A binder for this site faced a problem of mixed chemistry. On the target, an HTH hxlR-type domain-containing protein from Pseudomonas, hydrophobic helical side chains lay among positively charged lysines and arginines, beside a glycine-rich loop with exposed backbone. A 91-residue minibinder had to cover the greasy parts without leaving buried polar groups unpartnered.

Target sequence: MTEEHSFNDTGECHQDTAECQRVRETLARVGDKWSVLIIMRLADAPHRFNELRRVIGGISPRILTLTLRGLERDGLITRTAYDTVPPSVEYKITELGLSLKQAVILLGKWAIDNQEPVHKARELFYKRDPANKAE

Starting binder: SERDELLLEIILLYDPKPLVFDDPREEFANNPEAKALLAQAEEIHDKMNAILKKVIEGKYSLEEMKAEYAKAMKLNAEVVDLYDQIEALPQ

Structure prediction before any mutation:
């Protein structure tokens, strides 16, 4: 039973499994538009929570909170609570977060530059088999 | 480039789907004042999306993109203000 989960019994399996999961989670982060938008805004300047609400159109406070927690967990941003009156919290991008932004921008440029070939491929896919149109 | 980054941001912000207000107070679903404020927020969000869509479809310079982005963000600030008014409604 634990042999399928006994990645520790073979050092490669244990390390590879945990490392693979972290890699998959990082790739999922790149595909999350709210994470990307937050990273892009924080790359310019630190922001407080309500400032992020105003510069990221359409984000709800709940989604913003959840996304910021995930980014902090991943070391892409830091959260600093200031003991002011009233209390305040500021978010700042890390060096790791800035390095991820570079990869995101390259992927975004690829997507923009290649949207027409992708569109044509999708047209051929649906023309080849009308059943592929089903939603 | 700076233009590519701004264009990517505009593309990600453009979302023609209706706004979803995420408030756990379920009595808001039947509050007529909350419904009116949400309808106003949706109208403003549609105006913001129209600006973003124009930039995506057009051939805008970086400076023109910045100007349109600033207009869109002013509209978004109004949406946030409407959400704050909804949050302030009595139970």
């Amino acid at each position: 039973m634990t042999e399928e989960h006994s990645f520790n019994d073979t050092g490669e399996c244990h390390q590879d499994t945990a490392e693979c999961q972290r890699v998959r989670e990082t790739l999922a982060r790149v595909g999350d538009k709210w994470s990307v938008l937050i990273i892009m805004r924080l790359a310019d300047a630190p922001h407080r929570f309500n400032e992020l609400r105003r510069v990221i159109g359409g984000i709800s406070p709940r989604i913003l909170t959840l996304t910021l927690r995930g980014l902090e967990r991943d070391g892409l941003i830091t959260r600093t609570a200031y003991d002011t009156v009233p209390p305040s919290v500021e978010y700042k991008i890390t060096e790791l977060g800035l390095s991820l932004k570079q990869a995101v921008i390259l992927l975004g440029k690829w997507a923009i530059d290649n949207q027409e070939p992708v569109h044509k491929a999708r047209e051929l896919f649906y023309k080849r088999d009308p059943a592929n149109k089903a939603e | 480039s700076e233009r590519d980054e701004l264009l990517l941001e505009i593309i990600l912000l453009y979302d023609p789907k209706p706004l979803v207000f995420d408030d756990p107070r379920e009595e808001f679903a039947n509050n007529p004042e909350a419904k009116a404020l949400l309808a106003q927020a949706e109208e403003i969000h549609d105006k913001m999306n129209a600006i973003l869509k124009k930039v995506i479809e057009g051939k805008y310079s970086l400076e023109e993109m910045k100007a349109e982005y600033a207009k869109a963000m002013k509209l978004n600030a109004e949406v946030v203000d409407l959400y704050d008014q909804i949050e302030a409604l009595p139970q």

All structures here were predicted, and all outcomes were computed from their interfaces rather than measured. Each step edited the best binder so far, called the parent sequence.

## Step 1: helices 1, 3 and 4

Aspartate in place of Glu9, leucine in place of Met48 and aspartate in place of Asn76 lowered predicted affinity sharply. In the parent, Glu9 had formed a salt bridge with target Arg41, Met48 had touched target Gly57, and Asn76 had hydrogen-bonded to the backbone of target Arg53 and Arg54. The variant could not be placed reliably, leaving the cause unresolved, and was dropped.

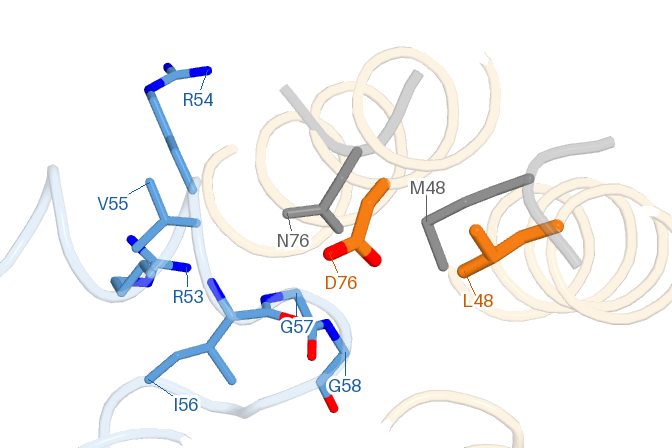
Aspartate at 76 and leucine at 48 near target Arg53 to Gly58, with old side chains gray, new ones orange and target residues blue. In every panel, a dashed line is a polar contact in that particular model; the discussion ignores those that don't recur across predictions.

## Step 2: helix 1

Lysine in place of Glu5, with phenylalanine in place of Leu13, was strongly disfavored by the calculation. Position 5 left target Lys101 and Ile105 to pair with target Asp44, while Phe13 kept target Ile56 and Gly57 but lost Leu37. Either the charge reversal or the poorer hydrophobic fit could have been responsible. The parent sequence stayed.

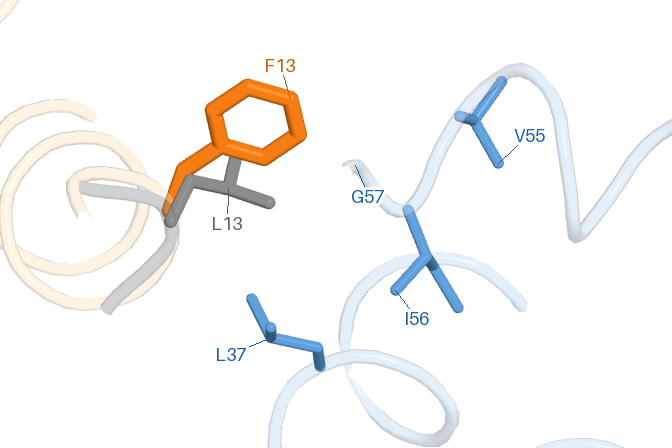
Phenylalanine at 13 with target Leu37, Ile56 and Gly57.

## Step 3: helix 1

With glutamine in place of Leu8 and valine in place of Leu12, predicted affinity fell steeply. Gln8 touched more of the target than leucine had, even hydrogen-bonding to the Val104 backbone, but put an amide on a hydrophobic surface. Val12 still met target Val36 and Leu37, without the backbone hydrogen bond to Lys33. Neither edit was kept.

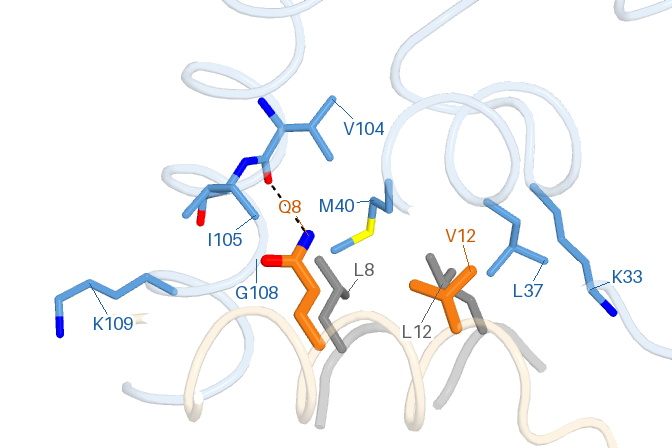
Glutamine at 8 and valine at 12 near target Lys33, Leu37, Met40 and Val104.

## Step 4: helix 1

Leucine in place of Glu9 was predicted to be harmless, though no improvement. The salt bridge with target Arg41 became a nonpolar contact with the same residue, suggesting that the charge was dispensable. The parent sequence was unchanged.

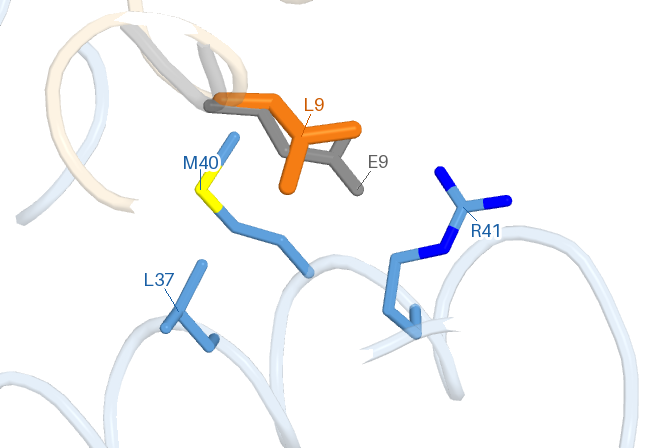
Leucine at 9 beside target Leu37, Met40 and Arg41.

## Step 5: helices 1 and 4

Leucine in place of Asp4, histidine in place of Tyr69 and serine in place of Ala77 raised predicted affinity. Leu4 lay against target Lys109, where aspartate had made a salt bridge, and His69, like tyrosine, only grazed target Arg41. Ser77 hydrogen-bonded to target Arg54, which alanine had hardly reached. That hydroxyl was a plausible contributor, but the edits were not separated, and all three entered the parent sequence.

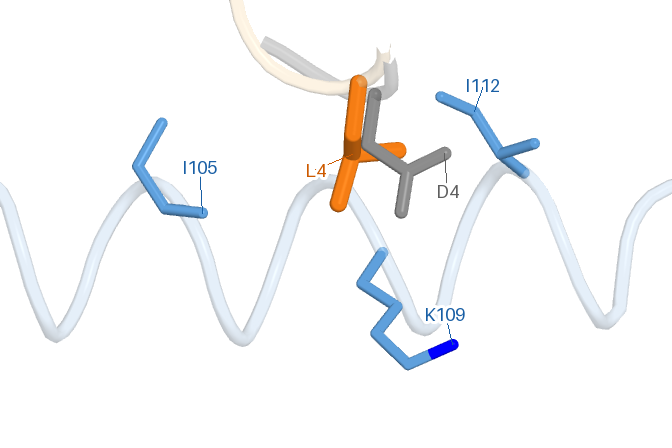
Leucine at 4 near target Ile105, Lys109 and Ile112.

## Step 6: helices 1 and 4

Phenylalanine in place of both Leu12 and Met73 had a large negative predicted effect. Phe12 added target Lys33 to its existing Val36 and Leu37 contacts, and Phe73 met target Val55 as methionine had. Elsewhere, binder Leu8 lost target Met40. The rigid rings may have shifted the fit, though the contacts did not explain so large a fall. Both were discarded.

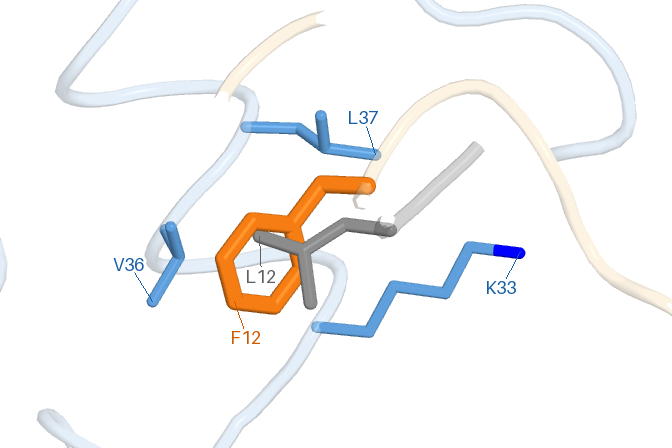
Phenylalanine at 12 with target Lys33, Val36 and Leu37.

## Step 7: helices 1 and 4

A variant with asparagine in place of Glu5, aspartate in place of Asn76 and glutamate in place of Asp81 ranked far lower and was set aside. Positions 5 and 81 lost their salt bridges to target Lys101 and Arg54, respectively. Asp76 lost the hydrogen bonds to the target's Arg53 and Arg54 backbone, probably because a carboxylate cannot donate to carbonyls as an amide can.

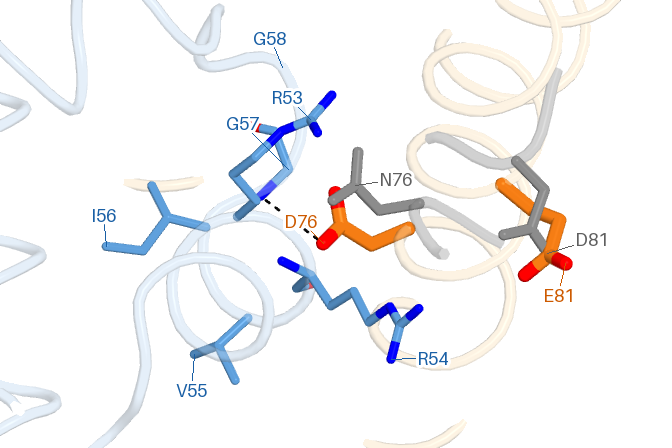
Aspartate at 76 and glutamate at 81 near target Arg53, Arg54 and Gly57.

## Step 8: helix 1 and a loop

Glutamate in place of Leu12 and leucine in place of Asp22 were together predicted to be very harmful, and the parent sequence stood. No dependable complex emerged. Leu12 had covered target Val36 and Leu37, a likely costly place for a charge, while Asp22, in the loop, had hydrogen-bonded to target Ser60 and touched Arg62.

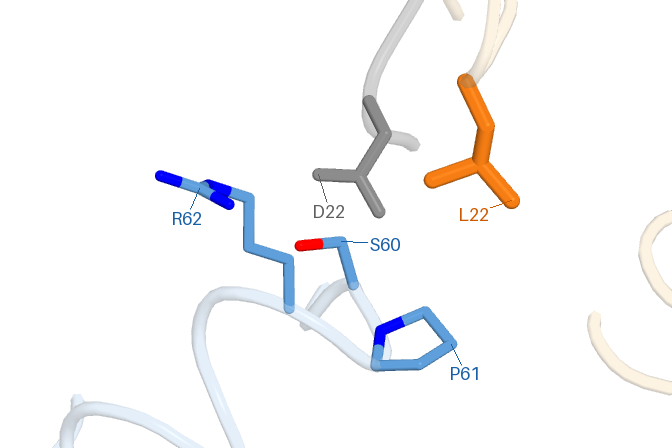
Leucine at 22 near target Ser60, Pro61 and Arg62, with the variant laid onto the parent's pose.

## Step 9: a loop and helix 4

Tyrosine in place of both Phe21 and Met73 lowered predicted affinity. Position 21, previously without a lasting target contact, now brushed Pro61, and Tyr73 reached target Arg54 as well as Val55. The contacts offered no clear reason, although an aromatic at 73 had again accompanied a fall. Neither edit was retained.

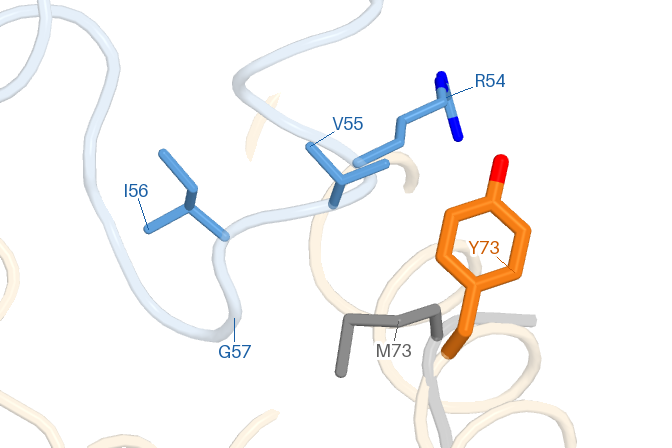
Tyrosine at 73 beside target Arg54, Val55 and Gly57.

## Step 10: helix 1

Valine in place of Leu4 left predicted affinity essentially level. Both side chains rested against target Lys109, so this position seemed to tolerate a smaller aliphatic group. Leucine remained in the parent sequence.

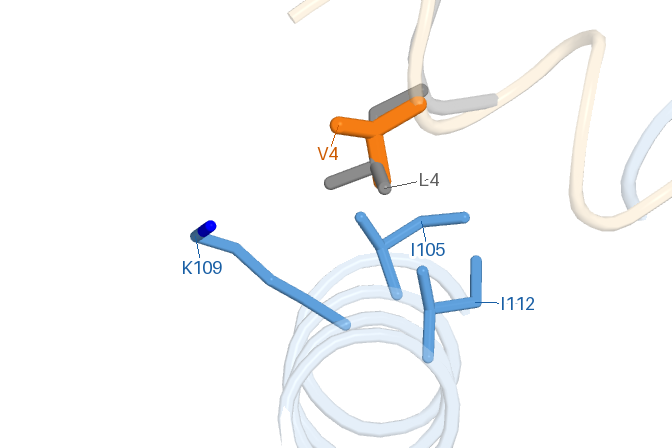
Valine at 4 near target Ile105, Lys109 and Ile112.

## Step 11: helix 1

Isoleucine in place of Glu9 was favored by the calculation and joined the parent sequence. Position 9 exchanged its salt bridge with target Arg41 for hydrophobic contact with Met40, and binder His69 gained a hydrogen bond to that arginine. Since leucine had met Arg41 and made no difference, isoleucine's shape probably mattered beyond its hydrophobicity.

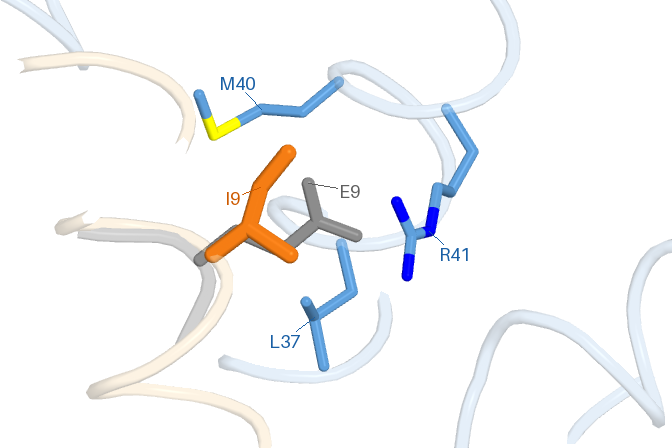
Isoleucine at 9 with target Leu37, Met40 and Arg41.

## Step 12: helices 1 and 4

Predicted affinity dropped sharply with asparagine in place of Leu8 and glutamine in place of Met73. Leu8 had covered target Met40 and Gly108, and Met73 had covered target Val55. The variant's placement was too uncertain to interpret, but polar amides would be expected to suit those surfaces poorly. It went no further.

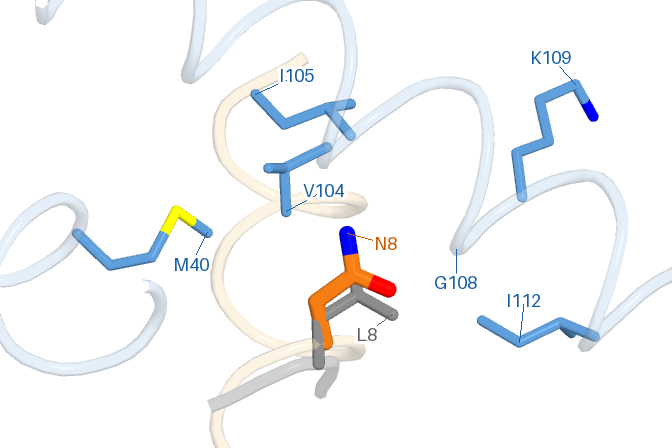
Asparagine at 8 near target Met40, Ile105 and Gly108.

## Step 13: helix 4

Tyrosine in place of Val80 ranked far below the parent sequence, which was kept. The ring preserved valine's contacts with target Arg53 and Arg54, reached Gly57, and hydrogen-bonded to the backbone of Gly58 and Ile59. However, binder Asn76 lost its hydrogen bond to target Arg53, and binder Asp84 its salt bridge there. The added bulk apparently cost the neighbours more than it gained.

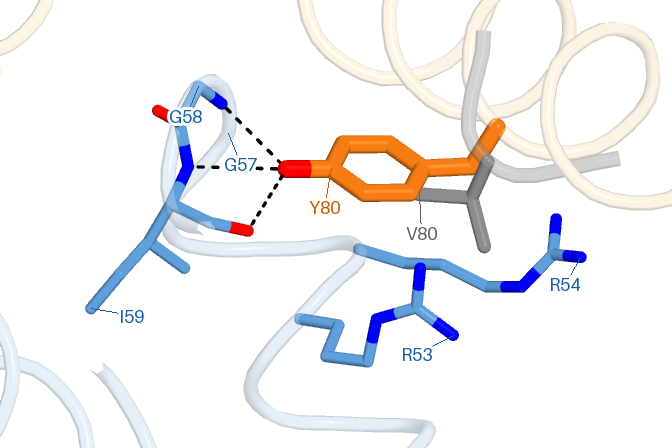
Tyrosine at 80 among target Arg53, Arg54, Gly58 and Ile59.

## Step 14: helices 3 and 4

Tyrosine in place of His45 and tryptophan in place of Asn76 had a positive predicted effect, and both were carried forward. Tyr45 only skimmed target Gly58, where histidine had made no stable contact. Trp76 spread across target Arg54, Ile56, Gly57 and Gly58, hydrogen-bonding to the backbone of Arg53 and Ile56. An indole can cover exposed glycines while still donating a hydrogen bond, making it the likelier, though unproven, contributor.

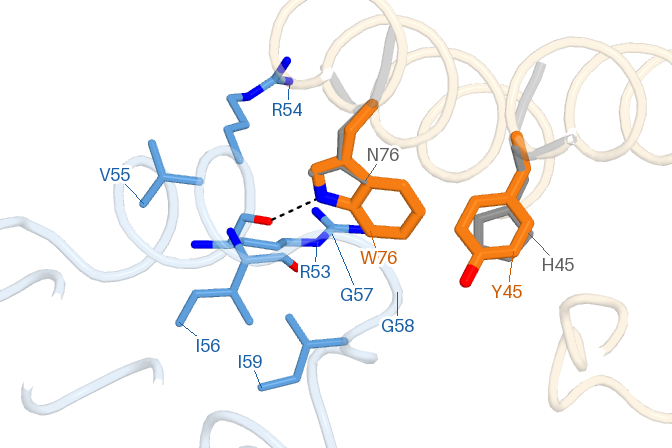
Tryptophan at 76 and tyrosine at 45 along target Arg53 to Ile59.

## Step 15: helices 1 and 4

Glutamine in place of Leu13, with asparagine in place of Trp76, ranked lower. Gln13 still touched target Leu37 and Ile56 and gained hydrogen bonds to the Val55 and Ile56 backbone, but lost Gly57. Asn76 bonded to the target's Arg53 and Arg54 backbone without tryptophan's broad coverage. Polar bonds seemingly did not repay the lost packing, and the parent sequence stayed.

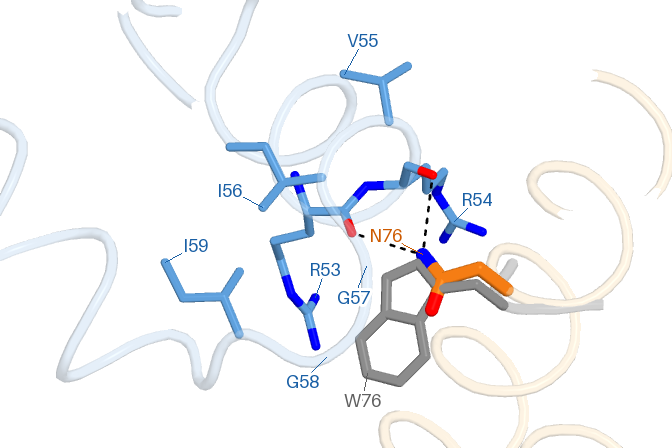
Asparagine at 76 beside target Arg53, Arg54 and the Ile56 to Ile59 loop.

## Step 16: helices 3 and 4

Leucine in place of Met48 and glycine in place of Met73 were heavily disfavored by the calculation and not adopted. No trustworthy binding arrangement was found. Met48 had been only marginally in contact with target Gly57, whereas glycine removed the side chain covering target Val55 and may also have weakened helix 4.

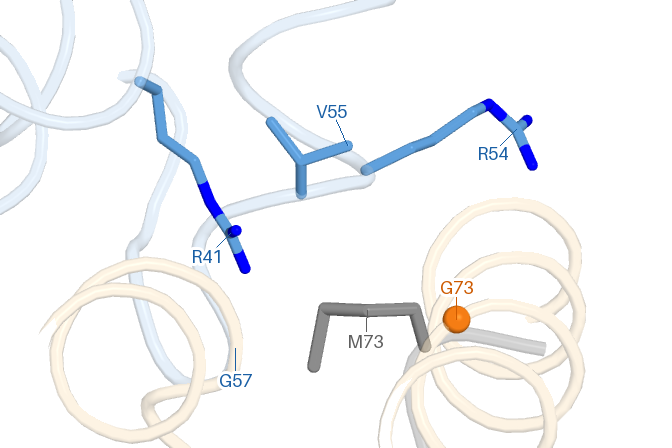
Glycine at 73 near target Arg54, Val55 and Gly57, with the variant laid onto the parent's pose.

## Step 17: helix 1

Methionine in place of Leu4, tyrosine in place of Leu7 and arginine in place of Leu12 brought a large fall in predicted affinity. Each kept its target partners: Lys109 for position 4, Ile112 for 7, and Lys33, Val36 and Leu37 for 12. Yet binder Glu5 and Leu8 lost target Met40, and binder Ile11 lost target Ile112. Arginine's charge, on hydrophobic residues beside a lysine, may have unsettled the helix. All three were dropped.

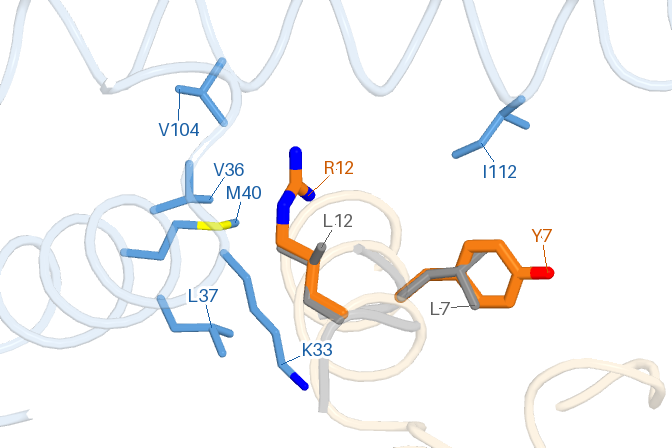
Arginine at 12 and tyrosine at 7 near target Lys33, Val36, Leu37 and Ile112.

## Step 18: helix 1

The predicted effect of leucine in place of Glu5 and tyrosine in place of Ile9 was strongly negative. Leu5 kept target Ile105 but lost Met40 and the Lys101 salt bridge. Tyr9 added target Leu37 and a hydrogen bond to the Val55 backbone, while binder Leu7, Leu8 and His69 each lost contacts, perhaps through crowding. The parent sequence was retained.

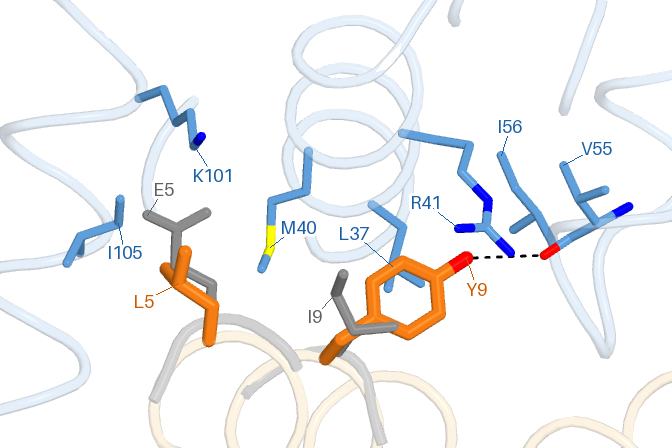
Tyrosine at 9 and leucine at 5 near target Leu37, Met40, Val55 and Lys101.

## Step 19: helix 1

Isoleucine in place of Leu7, arginine in place of Ile9 and methionine in place of Leu13 were predicted to be harmful, and none was kept. Ile7 nearly lost target Ile112, and Met13 held target Leu37 but not Ile56 or Gly57. Arg9 formed a salt bridge with target Asp44 but brought like charge close to target Arg41, which lost its hydrogen bond to binder His69. Repulsion and thinner packing may both have contributed.

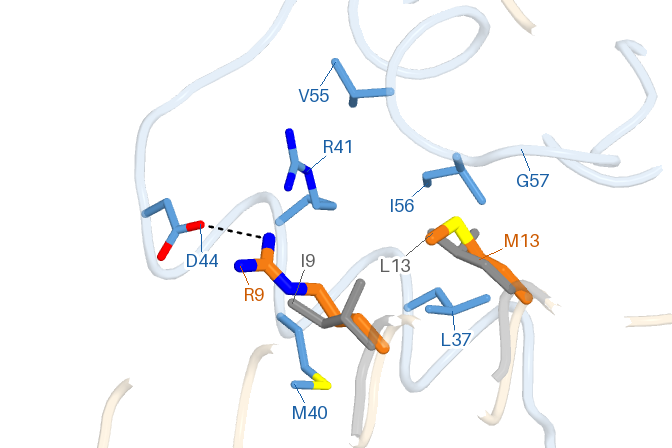
Arginine at 9 and methionine at 13 near target Leu37, Arg41, Asp44 and Ile56.

## The final design

The best design came from step 14 and ranked far higher than the start, with a confidently predicted interface. It carried Leu4, Ile9, Tyr45, His69, Trp76 and Ser77.

Final binder: SERLELLLIIILLYDPKPLVFDDPREEFANNPEAKALLAQAEEIYDKMNAILKKVIEGKYSLEEMKAEHAKAMKLWSEVVDLYDQIEALPQ

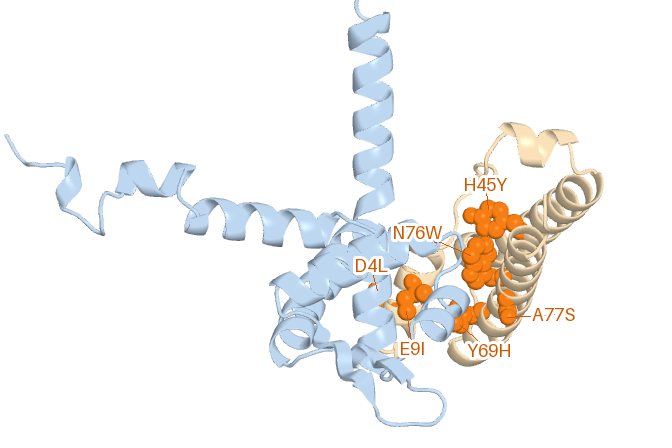
The whole final complex, with the target pale blue, the binder pale orange and side chains that differ from the start as orange spheres.

The predictions favored an aliphatic face on binder helix 1: Leu7 and Ile11 against target Ile112, Leu8 and Ile9 against Met40, Leu12 against Val36 and Leu37, and Leu13 reaching the loop. Position 4 accepted leucine or valine. On helix 4 they favored Met73 against target Val55, tryptophan at 76 over the glycine-rich loop, and a compact Val80. Around this core, the preferred design paired Glu5 with target Lys101, Asp15 with Lys33, His69 with Arg41, and Ser77, Asp81 and Asp84 with the Arg53 and Arg54 pair.

The clearest thing to avoid was tyrosine at 80. Also disfavored, though only in combined edits, were polar or charged residues at 8, 12 and 13, aromatics at 9, 12, 13 and 73, arginine at 9, aspartate at 76, and any tested replacement of Glu5 or Met73. Overall, the predictions favored close-fitting side chains that left their neighbours' contacts intact.